Mutations in a nanobody against UPF0250 protein A3E87_08110

Target, bacterial UPF0250 protein A3E87_08110: MPTEQPSALQFPCEFPIKVIGNNSETFEIEVLTIIKQYVRNLRENAIRTKPSKNSKYLAITITINAQSQQQLDTIYQALNQCPLVQIAL

Starting nanobody (both chains are numbered sequentially, without an antibody scheme): QVQLQESGGGLVQAGGSLRLSCAASGRTISDYTIGWFRKAPGKEREFVAAIIVSDDETYYADSVKGRFAFSRDNAKNTVYLQMNSLKPEDTAVYYCVAKIEPTEGLSPEDLIIYWGQGTQVTVSS

Folding the sequences together gives this model.
Amino acid sequence: MPTEQPSALQFPCEFPIKVIGNNSETFEIEVLTIIKQYVRNLRENAIRTKPSKNSKYLAITITINAQSQQQLDTIYQALNQCPLVQIAL
Amino acid sequence: QVQLQESGGGLVQAGGSLRLSCAASGRTISDYTIGWFRKAPGKEREFVAAIIVSDDETYYADSVKGRFAFSRDNAKNTVYLQMNSLKPEDTAVYYCVAKIEPTEGLSPEDLIIYWGQGTQVTVSS
Repeated sequence: MPTEQPSALQFPCEFPIKVIGNNSETFEIEVLTIIKQYVRNLRENAIRTKPSKNSKYLAITITINAQSQQQLDTIYQALNQCPLVQIAL
Repeated sequence: QVQLQESGGGLVQAGGSLRLSCAASGRTISDYTIGWFRKAPGKEREFVAAIIVSDDETYYADSVKGRFAFSRDNAKNTVYLQMNSLKPEDTAVYYCVAKIEPTEGLSPEDLIIYWGQGTQVTVSS
């Protein structure tokens, strides 16, 4: 039974990046700073946030217009090197 | 060195249930944040759910909230995603992702993201 691989993206494409970390202004600022290093034209409504049930954590979703797999890989590497980030999906 | 093993996919009728597993080797599962995303043909990949295992803090996408739930078995070093009331639109390849919870004094392991190979879930109408 064949299984399709998820990495066959056609660029440019709309790509949602979800980042979970501790609920703090520092976390939000750091994530946005990282994203803006690699993405130039974020749309007005590109960013959404949602705190956890107990408000200890924050999920940030950033939808970007991804230009290449290399751009995506670089963004994920930078996010995951950030000590404030629990996980980037 | 940590490896993830996913399982639990399959074919099920609408309204049915499946339980996905994400098992880690090398470290206790409580050291991880575990996430699931899914990719269906013709759709962008979609966040499904995540758990910060040490705190039992969970996130669910709105499309699955109330139907999907995390559980775990520490003896088997495994996190489960119980998927109930499945719908044809849940059909996708599901991927487990894990990252070590950030701590003071980062180690090389804190920089590693572990990806599963994917498990197919097919929900027939």

Every structure below, and every rise, fall or lack of change in binding, comes from computation rather than measurement.

1. The first variant combines D55E in CDR2 with K99L in CDR3. Binder D55 forms a salt bridge with target K56 and hydrogen-bonds to target Y57, while binder K99 lies against target N80 and I87 and hydrogen-bonds to the V85 backbone. Computed binding goes down sharply, and no reliable complex emerges. Leucine cannot donate lysine's hydrogen bond and glutamate moves the charge outward, so either could be responsible. The starting design remains the running best.

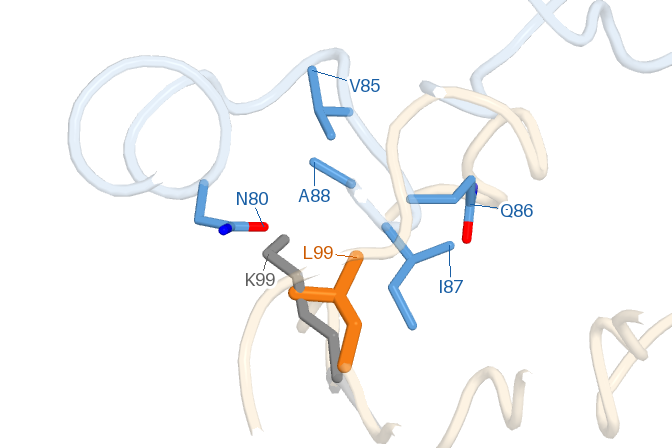
K99L overlaid on the earlier pose near target N80, V85 and I87, with the old side chain gray, the new one orange and target residues blue. Here and below, any dashes link polar atoms that lie close in one sampled model; some don't hold up in repeat predictions, and the text doesn't count them.

2. E57D and Y59M alter CDR2, and D110E alters CDR3. Binder E57 hydrogen-bonds to the target's S52–N54 loop, binder Y59 rests on target I20, P51, S52 and A59, and binder D110 has no stable contact. Computed binding goes up by a large margin, and all three mutations enter the running best. The new D57 hydrogen-bonds to target S52 and the backbone of K53, N54 and K56, M59 covers target I20, S52 and A59, and E110 stays free. Backbone hydrogen bonds also appear from binder T58 to target K53, and from binder P108 and L111 to target Q81. The smaller CDR2 side chains may let the loop settle closer, although no mutation is tested alone.

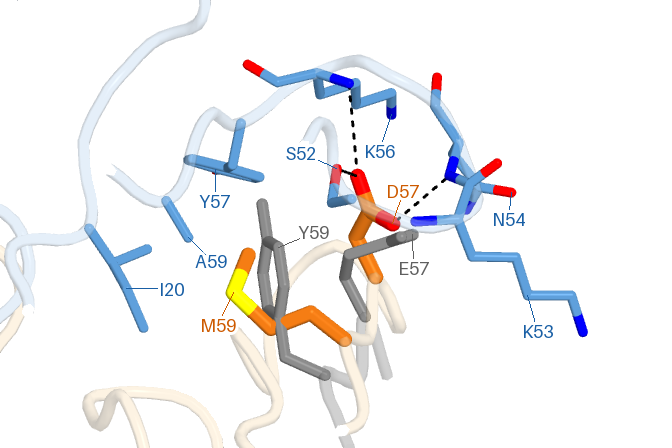
E57D and Y59M with target I20, S52, K53, N54, K56, Y57 and A59.

3. Y32L in CDR1 accompanies T103G and I112L in CDR3. Binder Y32 and T103 make no lasting contact, and binder I112 only grazes target Q81. Computed binding goes down steeply, without a dependable pose. Such sparse contacts do not explain the loss, which might instead involve the shape of CDR3.

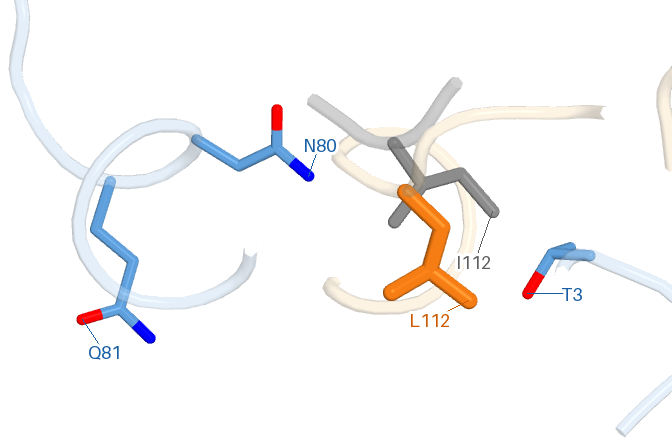
I112L near target T3, N80 and Q81.

4. This variant carries M59Y, P102G and I112L. Binder M59 sits on target I20, S52 and A59, binder P102 leans on target P83 and Q86, and binder I112 is at the edge of target Q81. There is a large drop in computed binding, and the nanobody cannot be placed with confidence. Glycine removes both the contact surface and the rigidity of proline, while tyrosine returns bulk to CDR2. Either may contribute.

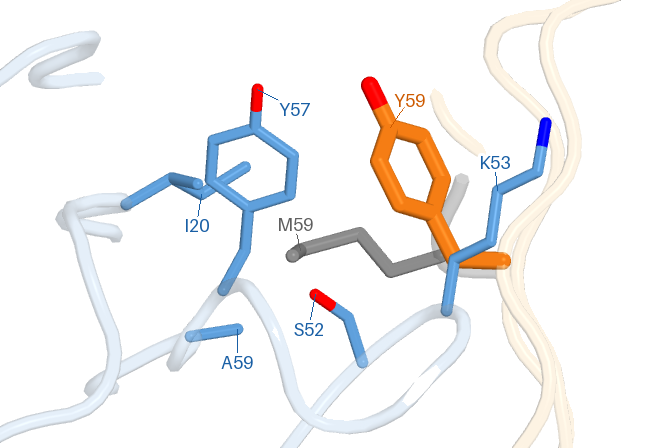
M59Y beside target I20, S52, K53, Y57 and A59.

5. Y32L and T103G are now joined by E104R in CDR3. None of the original side chains touches the target consistently. Computed binding is essentially unchanged, and the mutations are not retained. The replacements also stay clear of the target, though binder F37 gains contact with target L89. The charge reversal seems tolerable in this combination, perhaps because it lies outside the interface.

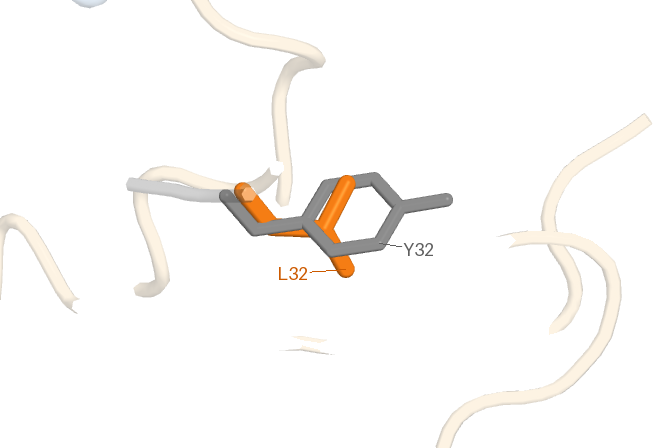
Y32L, with no target residue near enough to be drawn.

6. M59Q, K99T and P102Y each replace a contacting residue. Binder M59 covers the patch around target I20, binder K99 hydrogen-bonds to the backbone of target N80 and V85, and binder P102 meets target P83 and Q86. Computed binding goes down heavily, leaving no credible pose. Glutamine brings polarity to a largely nonpolar patch, threonine is probably too short to replace lysine, and tyrosine is much bulkier than proline. Their effects cannot be separated.

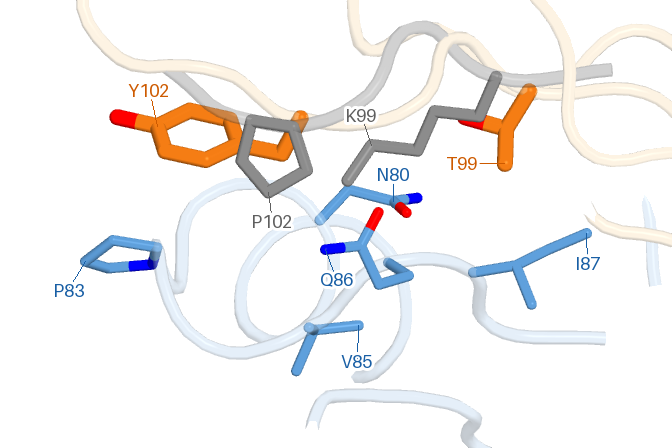
K99T and P102Y with target N80, P83, V85, Q86 and I87.

7. D55A in CDR2 is combined with I100V and P108S in CDR3. Binder D55 pairs with target K56 and Y57, binder I100 brushes target Q86, and the backbone of binder P108 hydrogen-bonds to target Q81. Computed binding holds steady, so the running best stands. A55 loses the salt bridge and hydrogen bond but still touches target Y57, V100 has no stable contact, and S108 preserves the backbone bond. The salt bridge thus appears dispensable here, although new contacts, including binder E101 with target Q86 and binder W115 with target Y76, may compensate.

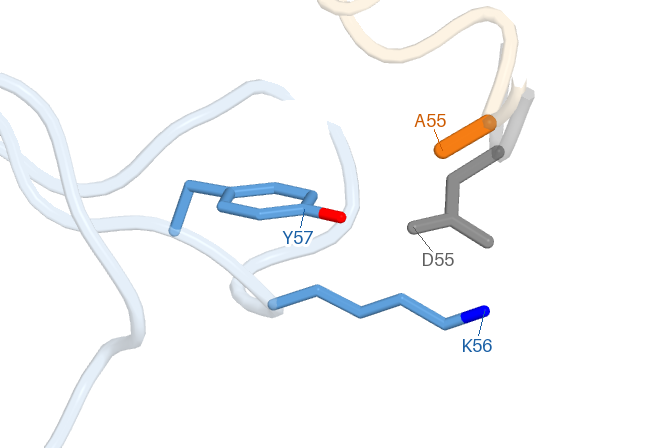
D55A next to target K56 and Y57.

8. D57E and M59Y restore the starting CDR2, while I112F adds an aromatic ring to CDR3. Binder D57 is hydrogen-bonded into the target's S52–K56 loop, binder M59 lies over target I20, and binder I112 scarcely reaches target Q81. Computed binding goes down. Binder Y59 makes broader contacts than methionine, including hydrogen bonds to the target backbone, and F112 remains marginal. However, binder E57 lacks the bonds to target S52 and K56, binder T58 loses its backbone bond to target K53, and binder D62 loses its salt bridge to target K50. A close fit to this loop may matter more than the tyrosine's extra contacts.

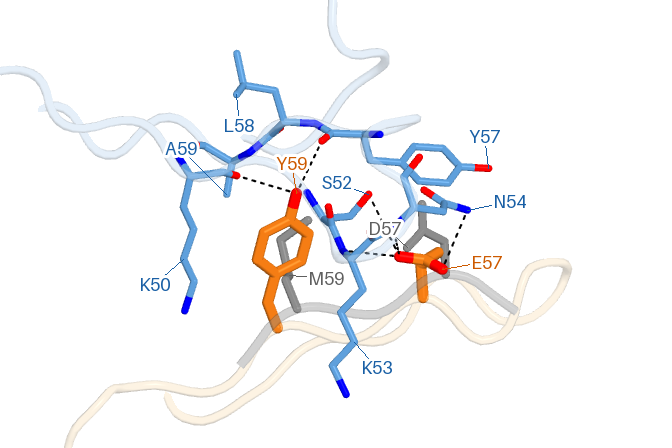
M59Y and D57E with target K50, S52, K53, N54, Y57, L58 and A59.

9. T103G and I112L are made as a pair. Binder T103 has no steady partner, and binder I112 makes only glancing contact with target Q81. Computed binding goes down markedly, and the model finds no trustworthy pose. The same pair is present in variant 3, so that loss does not require Y32L. Direct contacts again offer no explanation.

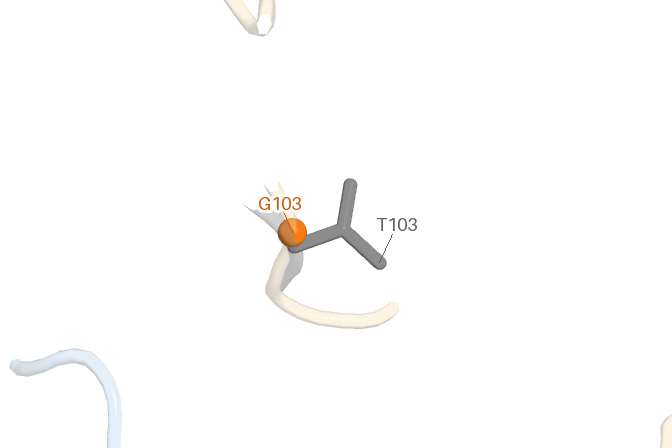
T103G overlaid on the earlier pose, with no target residue close enough to show.

10. I112L is next paired with E104R. Binder I112 lies at the fringe of target Q81, and binder E104 has no persistent contact. Computed binding stays about level, and neither mutation is kept. Neither new side chain engages the target, and the backbone bonds from binder P108 and L111 to target Q81 disappear. Those bonds therefore seem nonessential. I112L is tolerated in this setting, which suggests that its effect depends on the accompanying mutations.

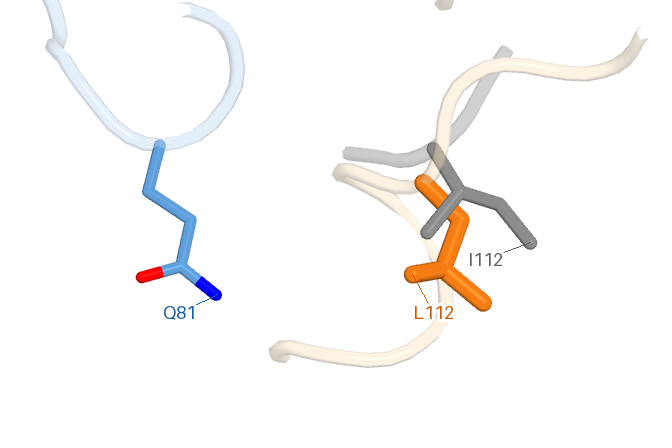
I112L beside target Q81.

11. This variant has A50N in CDR2 and I113T in CDR3. Binder A50 lightly touches target I20, and binder I113 rests against target N80 and I87. The result is a large fall in computed binding, with no convincing complex. Both mutations put polar groups beside a target isoleucine, where shedding water without finding a hydrogen-bond partner would be costly. Which matters more is unresolved.

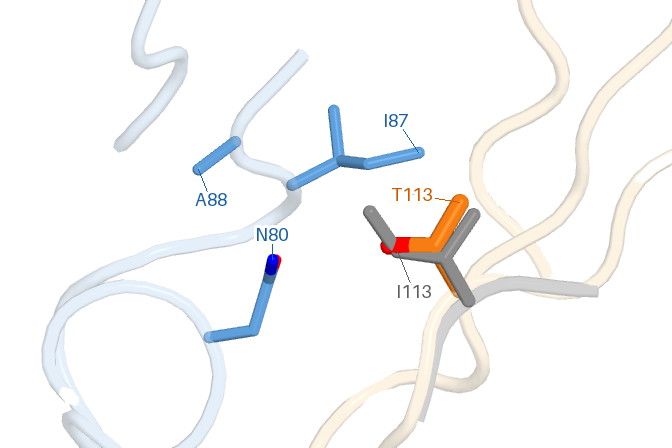
I113T overlaid on the earlier pose near target N80, I87 and A88.

12. M59Y is combined with P108A. Binder M59 contacts target I20, S52 and A59, while binder P108 reaches target Q81 through its backbone. Computed binding goes down substantially, and the pose becomes uncertain. Tyrosine may fit poorly alongside binder D57, or alanine may loosen CDR3. Since serine is tolerated at binder position 108 in variant 7, proline does not appear strictly necessary there.

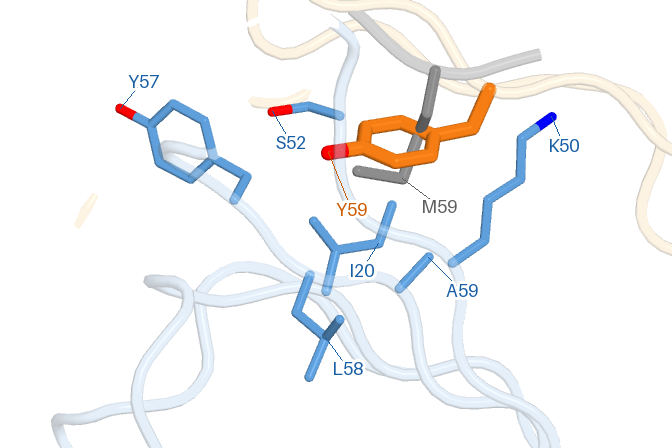
M59Y with target I20, K50, S52, Y57, L58 and A59.

13. D57A and T58F in CDR2 accompany K99L in CDR3. Binder D57 and the backbone of binder T58 hydrogen-bond to the target loop around K53, and binder K99 bonds to the backbone of target N80 and V85. Computed binding goes down sharply, with no pose that can be relied on. Alanine and leucine remove side-chain hydrogen bonds from two separate parts of the interface, a plausible cause. The contribution of phenylalanine is unclear, because the bond at binder position 58 uses the backbone.

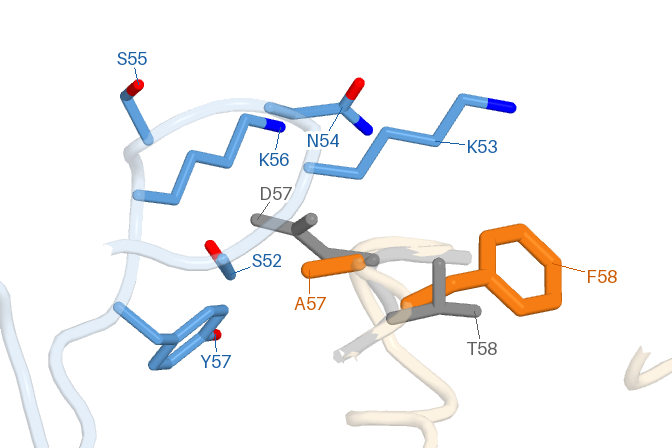
D57A and T58F overlaid on the earlier pose, with the target segment from S52 to Y57.

14. D57E and M59Y return, this time with P108A. The residues replaced contact the target's S52–K56 loop, the I20 patch and Q81, respectively. A large decrease in computed binding follows. Binder E57 and Y59 still form hydrogen bonds to the target, but binder T58 loses its backbone bond to target K53, as in variant 8. Neither binder A108 nor L111 now bonds to target Q81. The drop exceeds that of variant 8, which has I112F instead of P108A, hinting that alanine adds a penalty on this CDR2 background.

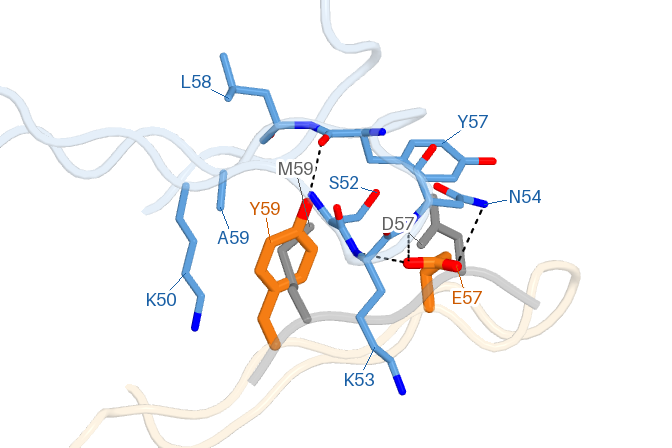
D57E and M59Y beside target K50, S52, K53, N54, Y57, L58 and A59.

15. I100T, P102K and I113L all fall in CDR3. Binder I100 skims target Q86, binder P102 lies against target P83 and Q86, and binder I113 touches target N80 and I87. Computed binding goes down by a wide margin. T100 and K102 make no stable contact, and L113 retains only target I87. Binder K99 no longer packs against target N80, and the backbone bonds to target Q81 are lost. Together the mutations seem to loosen CDR3 from the target's helix around N80.

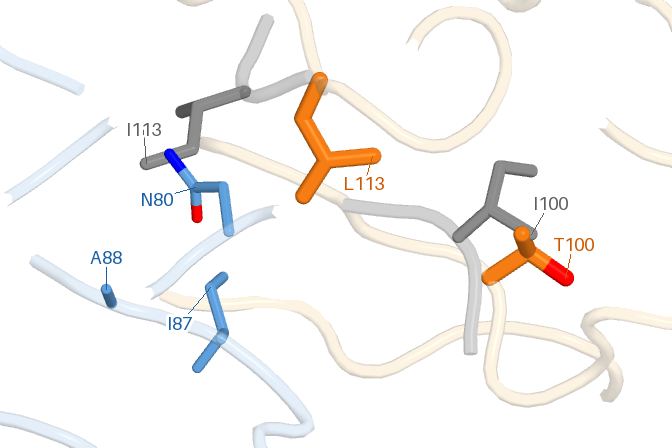
I113L and I100T with target N80, I87 and A88.

16. D57Y in CDR2 is paired with V97D in CDR3. Binder D57 hydrogen-bonds to the target's S52–K56 loop, and binder V97 makes a hydrophobic contact with target L89. Computed binding goes down, and the pose shifts. The new tyrosine lies against target S52 and Y57 without aspartate's hydrogen bonds, while D97 leaves target L89 and just reaches I87. Binder F37 gains contact with both of these, but binder R45 loses its bond to target Y76 and binder T58 its bond to target K53. Bulk at the loop and charge beside a leucine could each displace the nanobody.

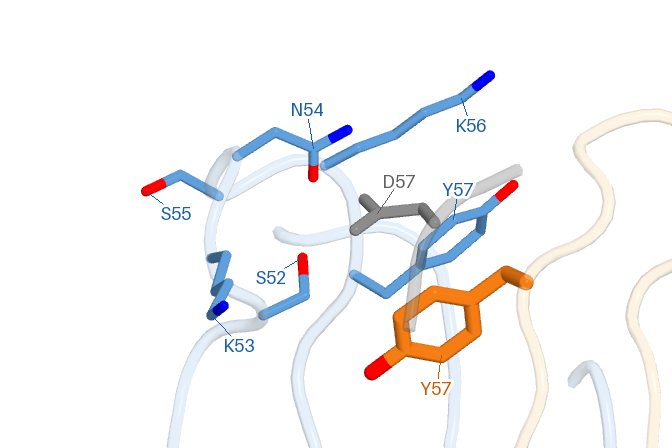
D57Y against the target segment from S52 to Y57.

17. Y32L and T103G are made without a third mutation. Neither binder Y32 nor T103 has a lasting target contact. Computed binding goes up, and both mutations join the running best. L32 and G103 do not engage the target either, so contacts do not account for the gain, and an indirect effect on loop shape is only a possibility. Comparison with variants 3 and 5 indicates that adding I112L to this pair is strongly unfavorable and that adding E104R cancels the predicted benefit.

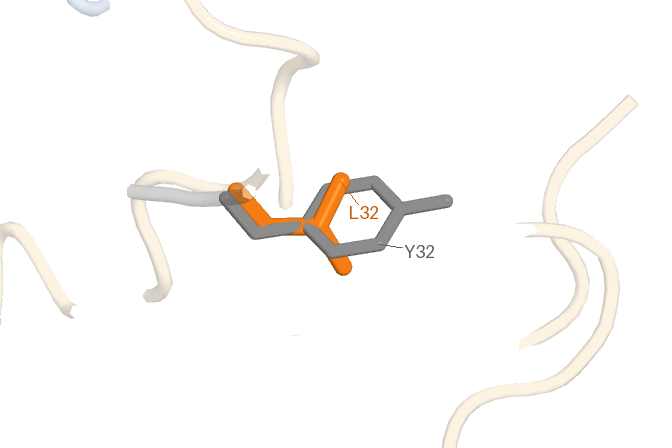
Y32L, with no target residue within drawing distance.

18. P102A and P108A replace two CDR3 prolines. Binder P102 rests on target P83 and Q86, and the backbone of binder P108 hydrogen-bonds to target Q81. Computed binding goes down, and the running best is unchanged. A102 makes only faint contact with target P83 and V85, whereas A108 keeps the backbone bond. Reduced packing at binder position 102 is a likely contributor, though greater flexibility at either site may also count.

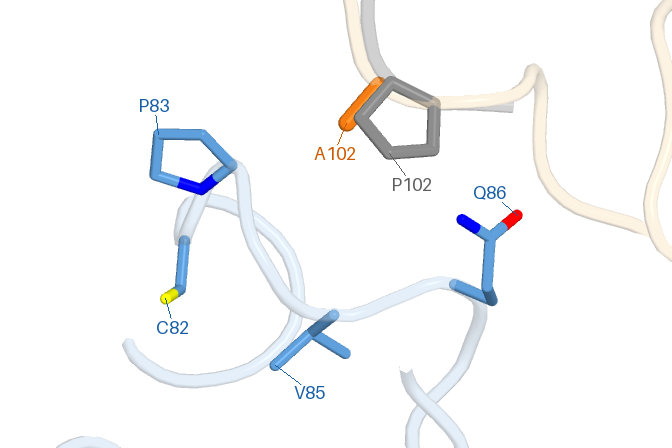
P102A near target C82, P83, V85 and Q86.

The best design overall is variant 17, which carries Y32L, E57D, Y59M, T103G and D110E. Its modelled interface is confident, and its computed binding is far above that of the starting nanobody.

Final nanobody: QVQLQESGGGLVQAGGSLRLSCAASGRTISDLTIGWFRKAPGKEREFVAAIIVSDDDTMYADSVKGRFAFSRDNAKNTVYLQMNSLKPEDTAVYYCVAKIEPGEGLSPEELIIYWGQGTQVTVSS

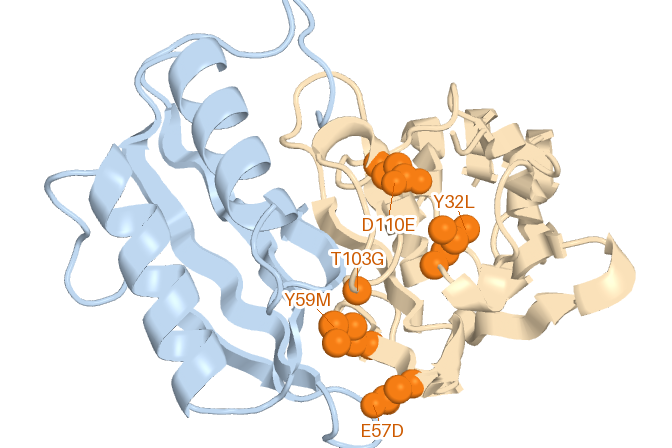
The whole final complex, with the target pale blue, the binder pale orange and side chains that differ from the start as orange spheres.

For the target's S52–K56 loop and the neighboring I20 patch, the predictions favor a short hydrogen-bond acceptor, aspartate, at binder position 57, together with a flexible, nonpolar methionine at 59. This pairing accompanies the backbone bond between binder T58 and target K53. The salt bridge from binder D55 to target K56 appears less important.

For the target surface from N80 to L89, the predictions favor a long hydrogen-bond donor, lysine, at binder position 99, a compact proline at 102, and branched hydrophobic residues at 97 and 113. Binder T33 adds a hydrogen bond to target Q86. The framework also takes part in every sense of a contact surface: binder F37 and F47 cover target L89, binder R45 hydrogen-bonds to target Y76, and binder D62 pairs with target K50. These supporting residues are never mutated, so their importance is inferred from the structure alone.

The predictions weigh against larger side chains at binder position 57, tyrosine at 59, replacement of K99 or P102, and polar residues at 50, 97 or 113, although each of these is tested only alongside other mutations. Away from the direct contacts, they favor L32 with G103 in the binder, provided that I112 and E104 are retained.